# Side-chain swaps in a minibinder against a phi13-family phage major tail protein

The starting design was a 67-residue minibinder set against a phi13-family phage major tail protein from Bacillaceae.

Target: MAGVVIGAKKPHFAILTSDGATPVYEVPVKMGKAINITITPNINTNTLYADDQASETNTALGAIEVAIELDQLSSDVRQQLLGITKNADGVLEYKAEQNAPYVAFGFESPLSTGGDRLTWMLKGQFSIPADSYQTKGESVEYQTKTINGTFVVREDENWKYEVDSNDPEVNADVIANWFNAVYAPTPAV

Starting design: SDRELRRLVAFIRFVGGLPGLSAEQVEEFIRQVEEVVSPEMREMIRPALEQLERQRDRLRAEAAAAQ

Here is the predicted structure of the unmutated complex.
């Protein structure tokens, strides 16, 4: 299926530190200025091929590939998204095993009716494109950058939260605080 | 396996909710899902697939009415 292109602004990420009945995120961090986001559904199987096991499809089949075009990608943001450690000597340590944390990815997109749609994609992981290694030793902070991420459903079966800023039924405090913390529903009283 | 079912249904619902989908994109996605899931899983997700089929049909009707 062809990807869907979304013009977006205020890109943020928040590290997911616990995924379960009560998800926990760190405070959101602004990533720069997004120009475009391309969202491409990807459905693949890692199911072991066997007749007795055919009834159990691996739920990792469903993932959303995200390509984010940013105006810049600072070294600090890149290190956090990719799980790159800067040691006490200031040296960046790249490991054979990818240690990128899971994150939520948040943004807003303009509505044709006025106002904005505010979105949190709740669980994903960004990756290093092969080409980015060629520039790390000279200069790492540049012009337009594209980063790729893979997003999956959270353990509580939530995929995303979204709200329209011009919806009269929406709590104004939710809109005002959208990027101050990843939205968490209030438990019923 | 209830958990695996619910996660797959959530994925299907997310894709169906993407903005600006065409009927052709929805139909292609349905085919991709049906190609990768077992016959048993296909029956278990049938309600979610039927929802996508209704969306495809609505998008087709809207496109025909615009002509």
């Amino acid at each position: 299926m062809a990807g869907v292109v979304i013009g977006a602004k205020k890109p943020h990420f928040a590290i997911l530190t616990s995924d379960g009945a009560t998800p926990v995120y760190e405070v959101p961090v602004k990533m720069g200025k997004a120009i475009n986001i391309t969202i491409t559904p990807n459905i693949n199987t890692n199911t072991l091929y066997a007749d007795d096991q055919a009834s159990e499809t691996n739920t990792a089949l469903g993932a959303i590939e995200v390509a984010i075009e940013l105006d810049q990608l600072s070294s600090d943001v890149r290190q956090q998204l990719l799980g790159i450690t800067k040691n006490a000597d200031g040296v960046l340590e790249y490991k054979a095993e990818q240690n990128a944390p899971y994150v939520a990815f948040g943004f807003e997109s303009p509505l044709s009716t006025g106002g904005d749609r505010l979105t949190w994609m709740l669980k994903g992981q960004f990756s290093i494109p092969a080409d980015s290694y060629q520039t790390k030793g000279e200069s790492v902070e540049y012009q337009t950058k594209t980063i790729n991420g893979t997003f999956v459903v959270r353990e509580d079966e939530n995929w995303k939260y979204e709200v329209d800023s011009n919806d009269p039924e929406v709590n104004a405090d939710v809109i005002a605080n959208w990027f101050n913390a990843v939205y968490a529903p209030t438990p019923a009283v | 396996s209830d958990r695996e079912l619910r996660r797959l249904v959530a994925f299907i619902r997310f894709v169906g909710g993407l903005p600006g989908l065409s009927a052709e994109q929805v139909e292609e996605f349905i085919r991709q899902v049906e190609e990768v899931v077992s016959p048993e899983m296909r029956e278990m997700i049938r309600p979610a697939l039927e929802q996508l089929e209704r969306q495809r049909d609505r998008l087709r009707a809207e496109a025909a009415a615009a002509q």

On the binder's first helix, R3, R6 and R7 paired with the target's E155 and E157, while F11 and F14 covered a hydrophobic patch including the target's I64 and W159. The second helix lay against the target's M1 and I43. All structures and outcomes here were computed, and none was measured.

## 1. Positions 6, 7 and 11

The first mutant swapped R to D at position 6, R to S at position 7 and F to L at position 11. The arginines had paired with the target's E157 and E155, and F11 had touched its P41, I43, I64 and W159. The mutant behaved as a compromised binder in the prediction, without a reliable pose. Losing two salt bridges and placing an acid near glutamates may have contributed.

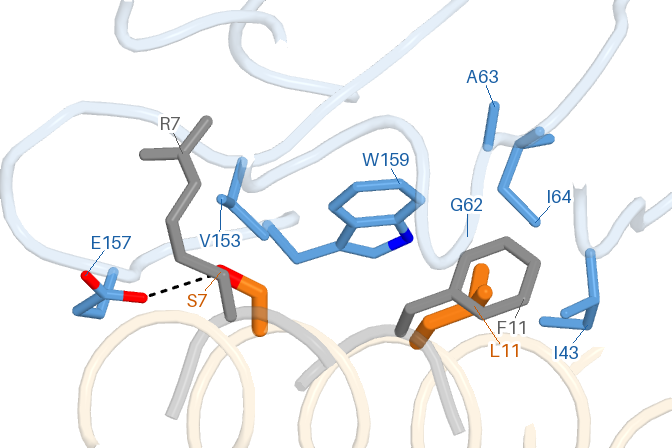
The swaps at binder positions 7 and 11 near the target's I64, V153 and W159, with old side chains gray, new ones orange and target residues blue. Only one of the repeated predictions is pictured each time, with dashes for its possible hydrogen bonds; the text follows the consensus of the predictions, so the two can differ.

## 2. Positions 7 and 36

R to W at position 7 accompanied V to H at position 36. The old residues had met the target's V153 and E155, and its I43, respectively. The computed verdict was destabilizing for binding. No dependable pose emerged to explain why.

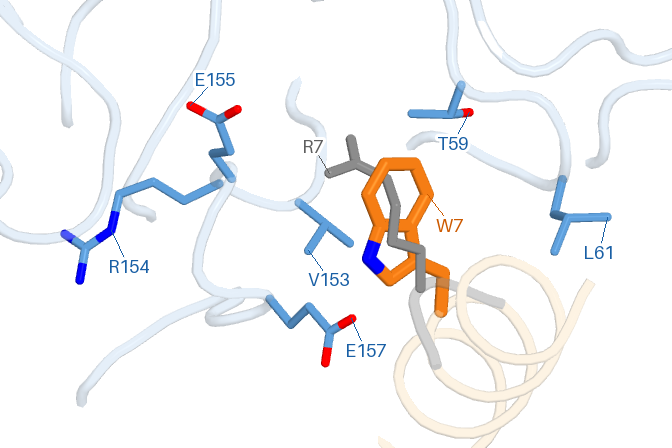
R to W at position 7, beside the target's V153 and E155.

## 3. Positions 5, 7 and 11

This mutant combined L to M at position 5, R to W at position 7 and F to L at position 11. L5 had lacked a steady partner, R7 had met the target's V153 and E155, and F11 had covered the hydrophobic patch. The predicted effect on binding was positive, and this became the working design.

Binder W7 packed against the target's V152, V153 and W159 and hydrogen-bonded to its G62 backbone. L11 retained only the target's G62 and I64, and position 5 stayed uninvolved. Since tryptophan had fared poorly alongside F11, the smaller leucine may have made room for it, though no swap was isolated.

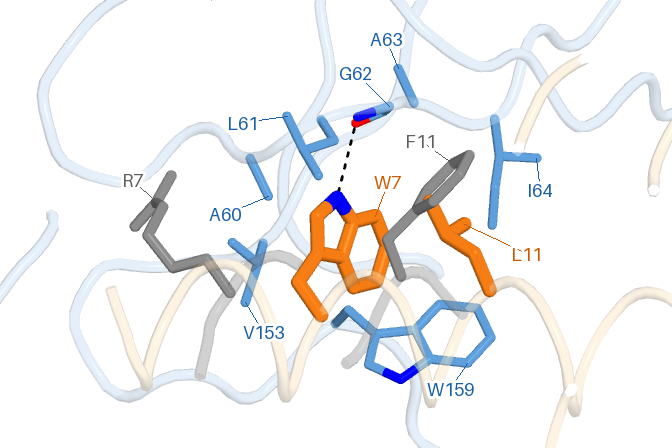
R to W at position 7 and F to L at position 11, near the target's G62, I64 and W159.

## 4. Positions 14 and 36

F to Y at position 14 came with V to H at position 36. F14 had rested on the target's I39, P41, I64 and W159, and V36 on its I43. These swaps were expected to tighten binding, and both were carried forward. Y14 kept the same partners, while H36 added the target's N44 and a hydrogen bond to its I43 backbone. That bond, impossible for a valine side chain, may have helped, although histidine had not sufficed in mutant 2.

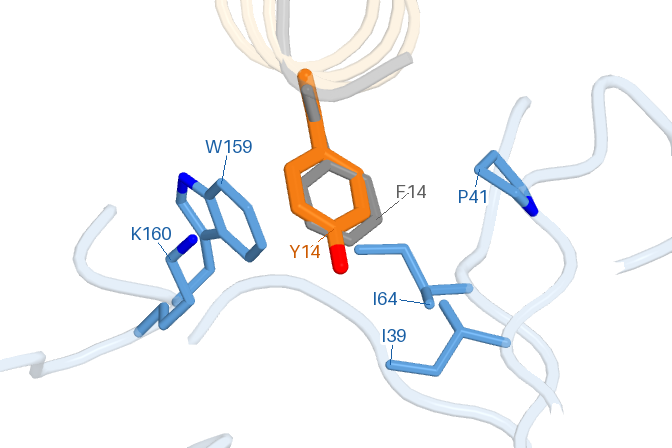
F to Y at position 14, among the target's I39, P41, I64 and W159.

## 5. Position 29

F to Y at position 29 altered a ring lying against the target's M1, P41, N42 and I43. The mutant was modelled as a severely compromised binder. Tyrosine kept those partners, though binder H36 lost the target's N44. The contacts hardly explained so large a drop; perhaps the hydroxyl was buried without a partner.

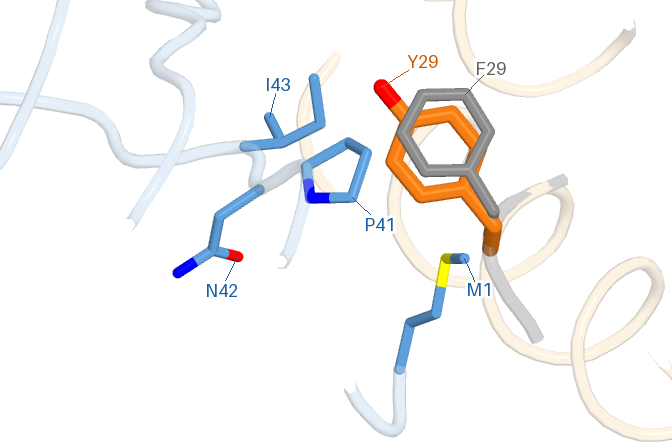
F to Y at position 29, beside the target's M1, P41 and I43.

## 6. Positions 3, 7 and 29

The swaps were R to N at position 3, W to V at position 7 and F to Y at position 29. R3 had hydrogen-bonded to the target's R154 and E155 backbone and paired with its E157; W7 had touched its G62 and W159, and F29 its M1 and I43. The predicted verdict was strongly destabilizing, with no trustworthy pose. Y29 had already been costly alone, obscuring the other swaps' effects.

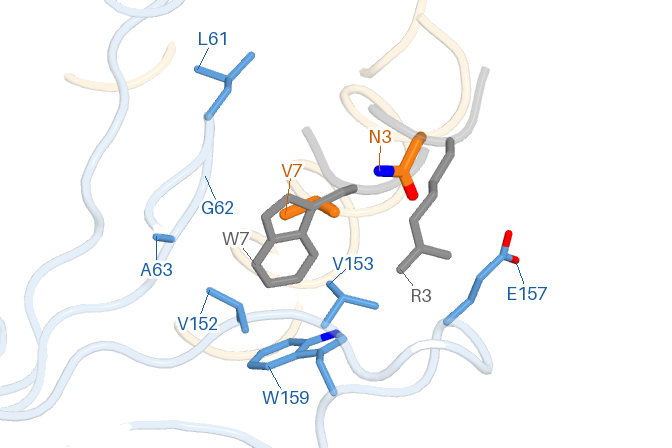
R to N at position 3 and W to V at position 7, near the target's V153, E157 and W159.

## 7. Positions 7 and 14

W to R at position 7 and Y to F at position 14 restored two starting residues. Both outgoing rings had touched the target's W159, and W7 had bonded to its G62. The computed effect on binding was strongly negative. The pose shifted, R7 packed only against the target's V153, and binder R3 lost its backbone hydrogen bonds. The tryptophan had plausibly anchored the helix, although position 14 changed too.

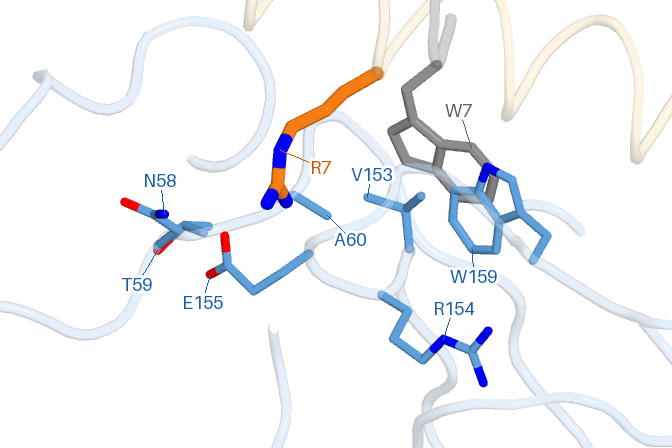
W to R at position 7, near the target's V153, E155 and W159.

## 8. Position 26

V to A at position 26 trimmed a residue with no steady target partner. Binding was expected to be about the same, and the working design stood. Alanine also stayed off the interface, which probably explained the tolerance.

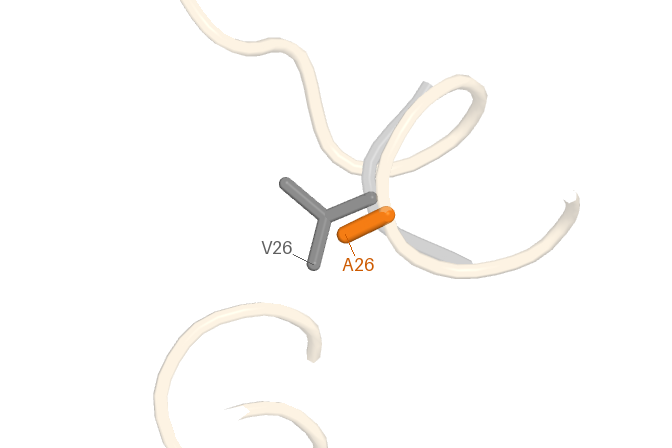
V to A at position 26, with no target residue close enough to draw.

## 9. Positions 7, 14 and 36

This mutant carried W to R at position 7, Y to E at position 14 and H to I at position 36. The rings at 7 and 14 had shared the target's W159, and H36 had bonded to its I43. It behaved as a much poorer binder in the prediction and found no convincing pose. Two backbone-bonding side chains were gone, and glutamate probably suited the hydrophobic patch badly.

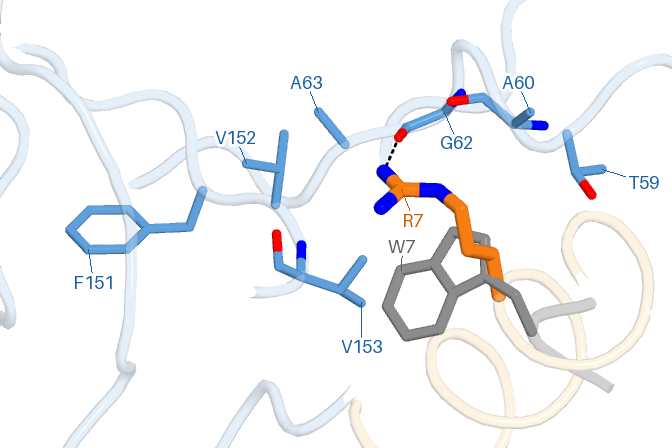
W to R at position 7, near the target's G62, V152 and V153.

## 10. Position 37

V to I at position 37 enlarged a loop residue that had grazed the target's L61. The modelled verdict was destabilizing. Isoleucine found no steady partner, and binder H36 gained the target's T45; neither change clearly explained the decline.

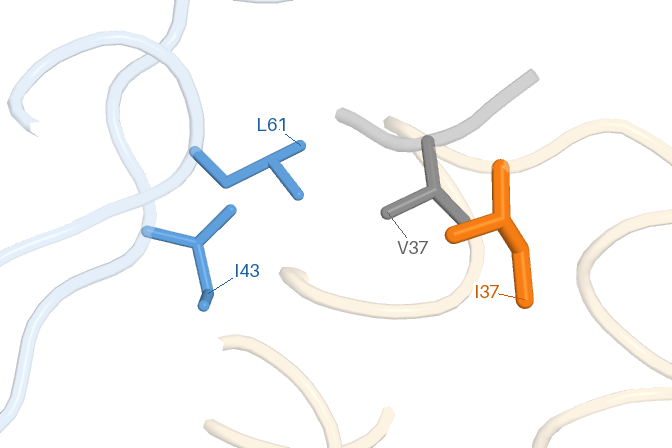
V to I at position 37, near the target's I43 and L61.

## 11. Positions 8 and 14

L to Q at position 8 joined Y to H at position 14. L8 had touched the target's I43, and Y14 its I39, P41, I64 and W159. The predicted effect was sharply negative, and the pose was uncertain. Both replacements were more polar, probably a poor match for these hydrophobic partners.

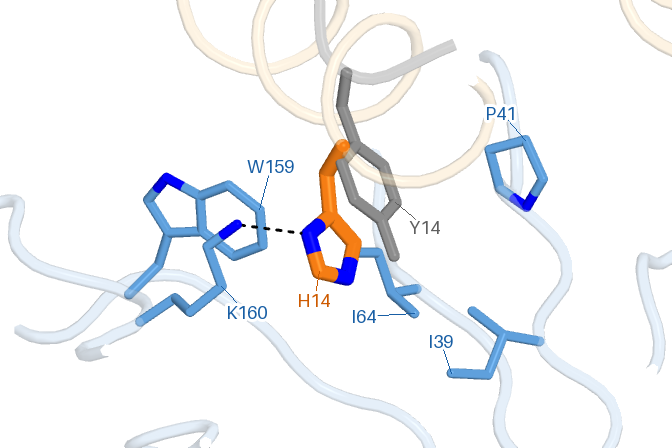
Y to H at position 14, among the target's I39, P41, I64 and W159.

## 12. Positions 3, 6 and 29

The swaps were R to M at position 3, R to K at position 6 and F to L at position 29. Both arginines had paired with the target's E157, and F29 had spanned its M1 and P41 to I43. Binding was expected to be far weaker, and no reliable pose formed. Methionine could not reproduce arginine's hydrogen bonds, and leucine offered less surface, but the causes were inseparable.

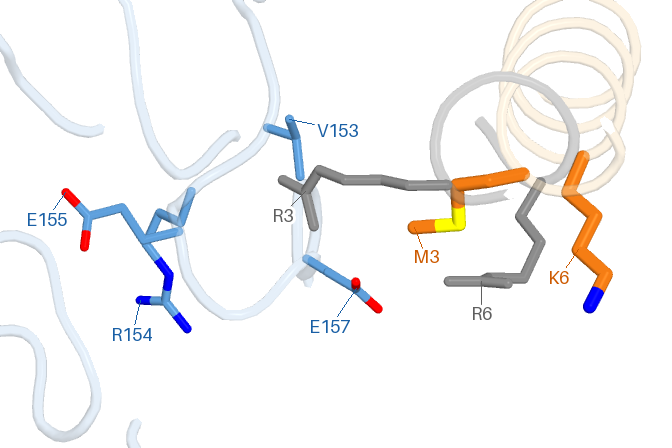
R to M at position 3 and R to K at position 6, near the target's E155 and E157.

## 13. Positions 19 and 28

P to R at position 19 accompanied E to D at position 28. P19 had brushed the target's V4, and E28 had rested on its M1. The mutant was modelled as a greatly weakened binder. Binder R19 approached the target's R117, suggesting charge repulsion, while the shorter D28 scarcely reached the target's M1.

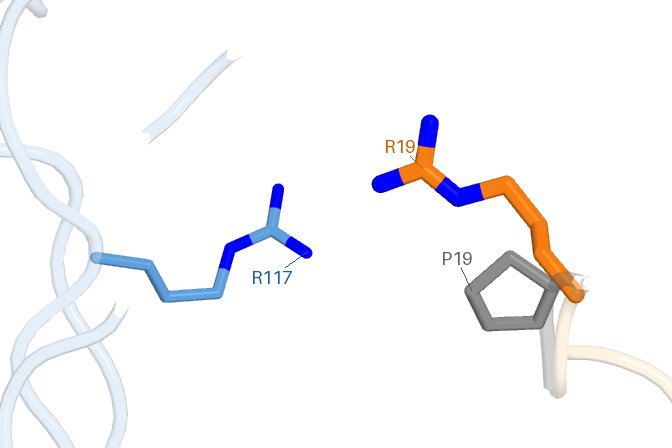
P to R at position 19, near the target's R117.

## 14. Position 17

G to S at position 17 changed a first-helix residue without steady target contact. The computed verdict was stabilizing for binding, and the swap entered the working design. Serine gained no partner either. Elsewhere, binder L8 gained the target's L61 and binder Q32 its N42, while R3 lost its salt bridge. The benefit was probably indirect, perhaps from replacing flexible glycine.

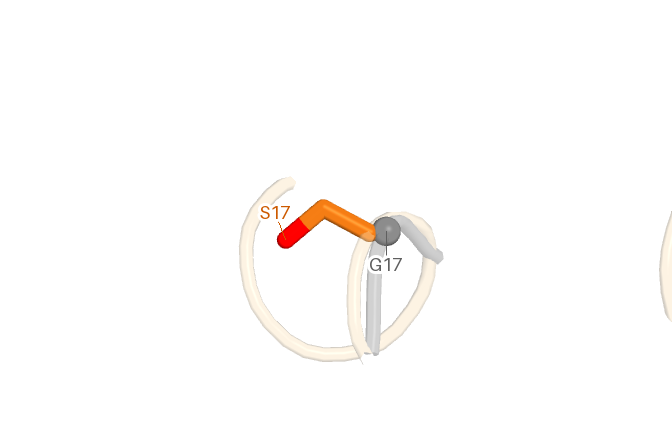
G to S at position 17, with no target residue within drawing range.

## 15. Positions 3, 11 and 33

This mutant combined R to M at position 3, L to H at position 11 and V to A at position 33. R3 had bonded to the target's R154 and E155, L11 had covered its G62 and I64, and V33 had skimmed its I43. The predicted effect was strongly negative, without a credible pose. Lost hydrogen bonds and a polar ring on the hydrophobic patch were both plausible causes.

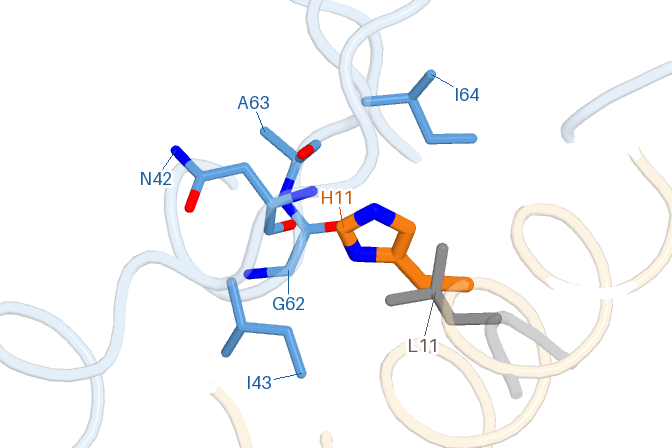
L to H at position 11, near the target's I43, G62 and I64.

## What the predictions favored

The best design, mutant 14, carried M5, W7, L11, Y14, S17 and H36. It was predicted to bind far better than the start, with a confidently modelled interface.

Final design: SDREMRWLVALIRYVGSLPGLSAEQVEEFIRQVEEHVSPEMREMIRPALEQLERQRDRLRAEAAAAQ

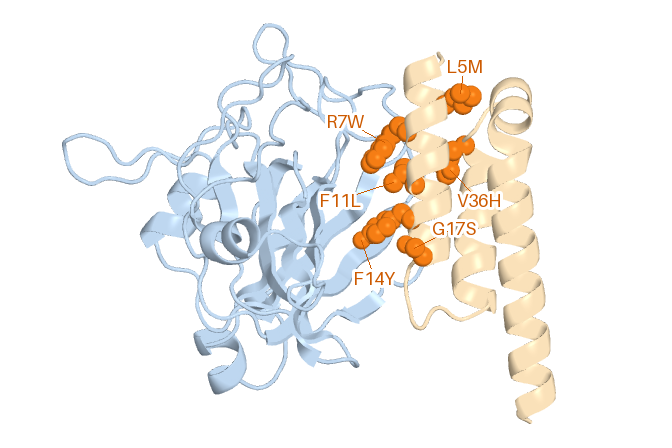
The final complex, with the target pale blue, the binder pale orange and side chains differing from the start as orange spheres.

The predictions favored a hydrophobic first-helix face: tryptophan at 7 reaching the target's G62 backbone and W159, leucines at 8 and 11, and tyrosine at 14 over the target's I39, P41 and I64. Arginines at 3 and 6 suited the target's acidic E155 and E157 loop. On the second helix, they favored phenylalanine at 29 and histidine at 36 around the target's I43. Most of these preferences rested on combined swaps.

Tyrosine at 29 and isoleucine at 37 were each disfavored alone. Less directly, the predictions argued against markedly polar residues at 8, 11 and 14, removing arginine at 3, and placing positive charge near the target's R117.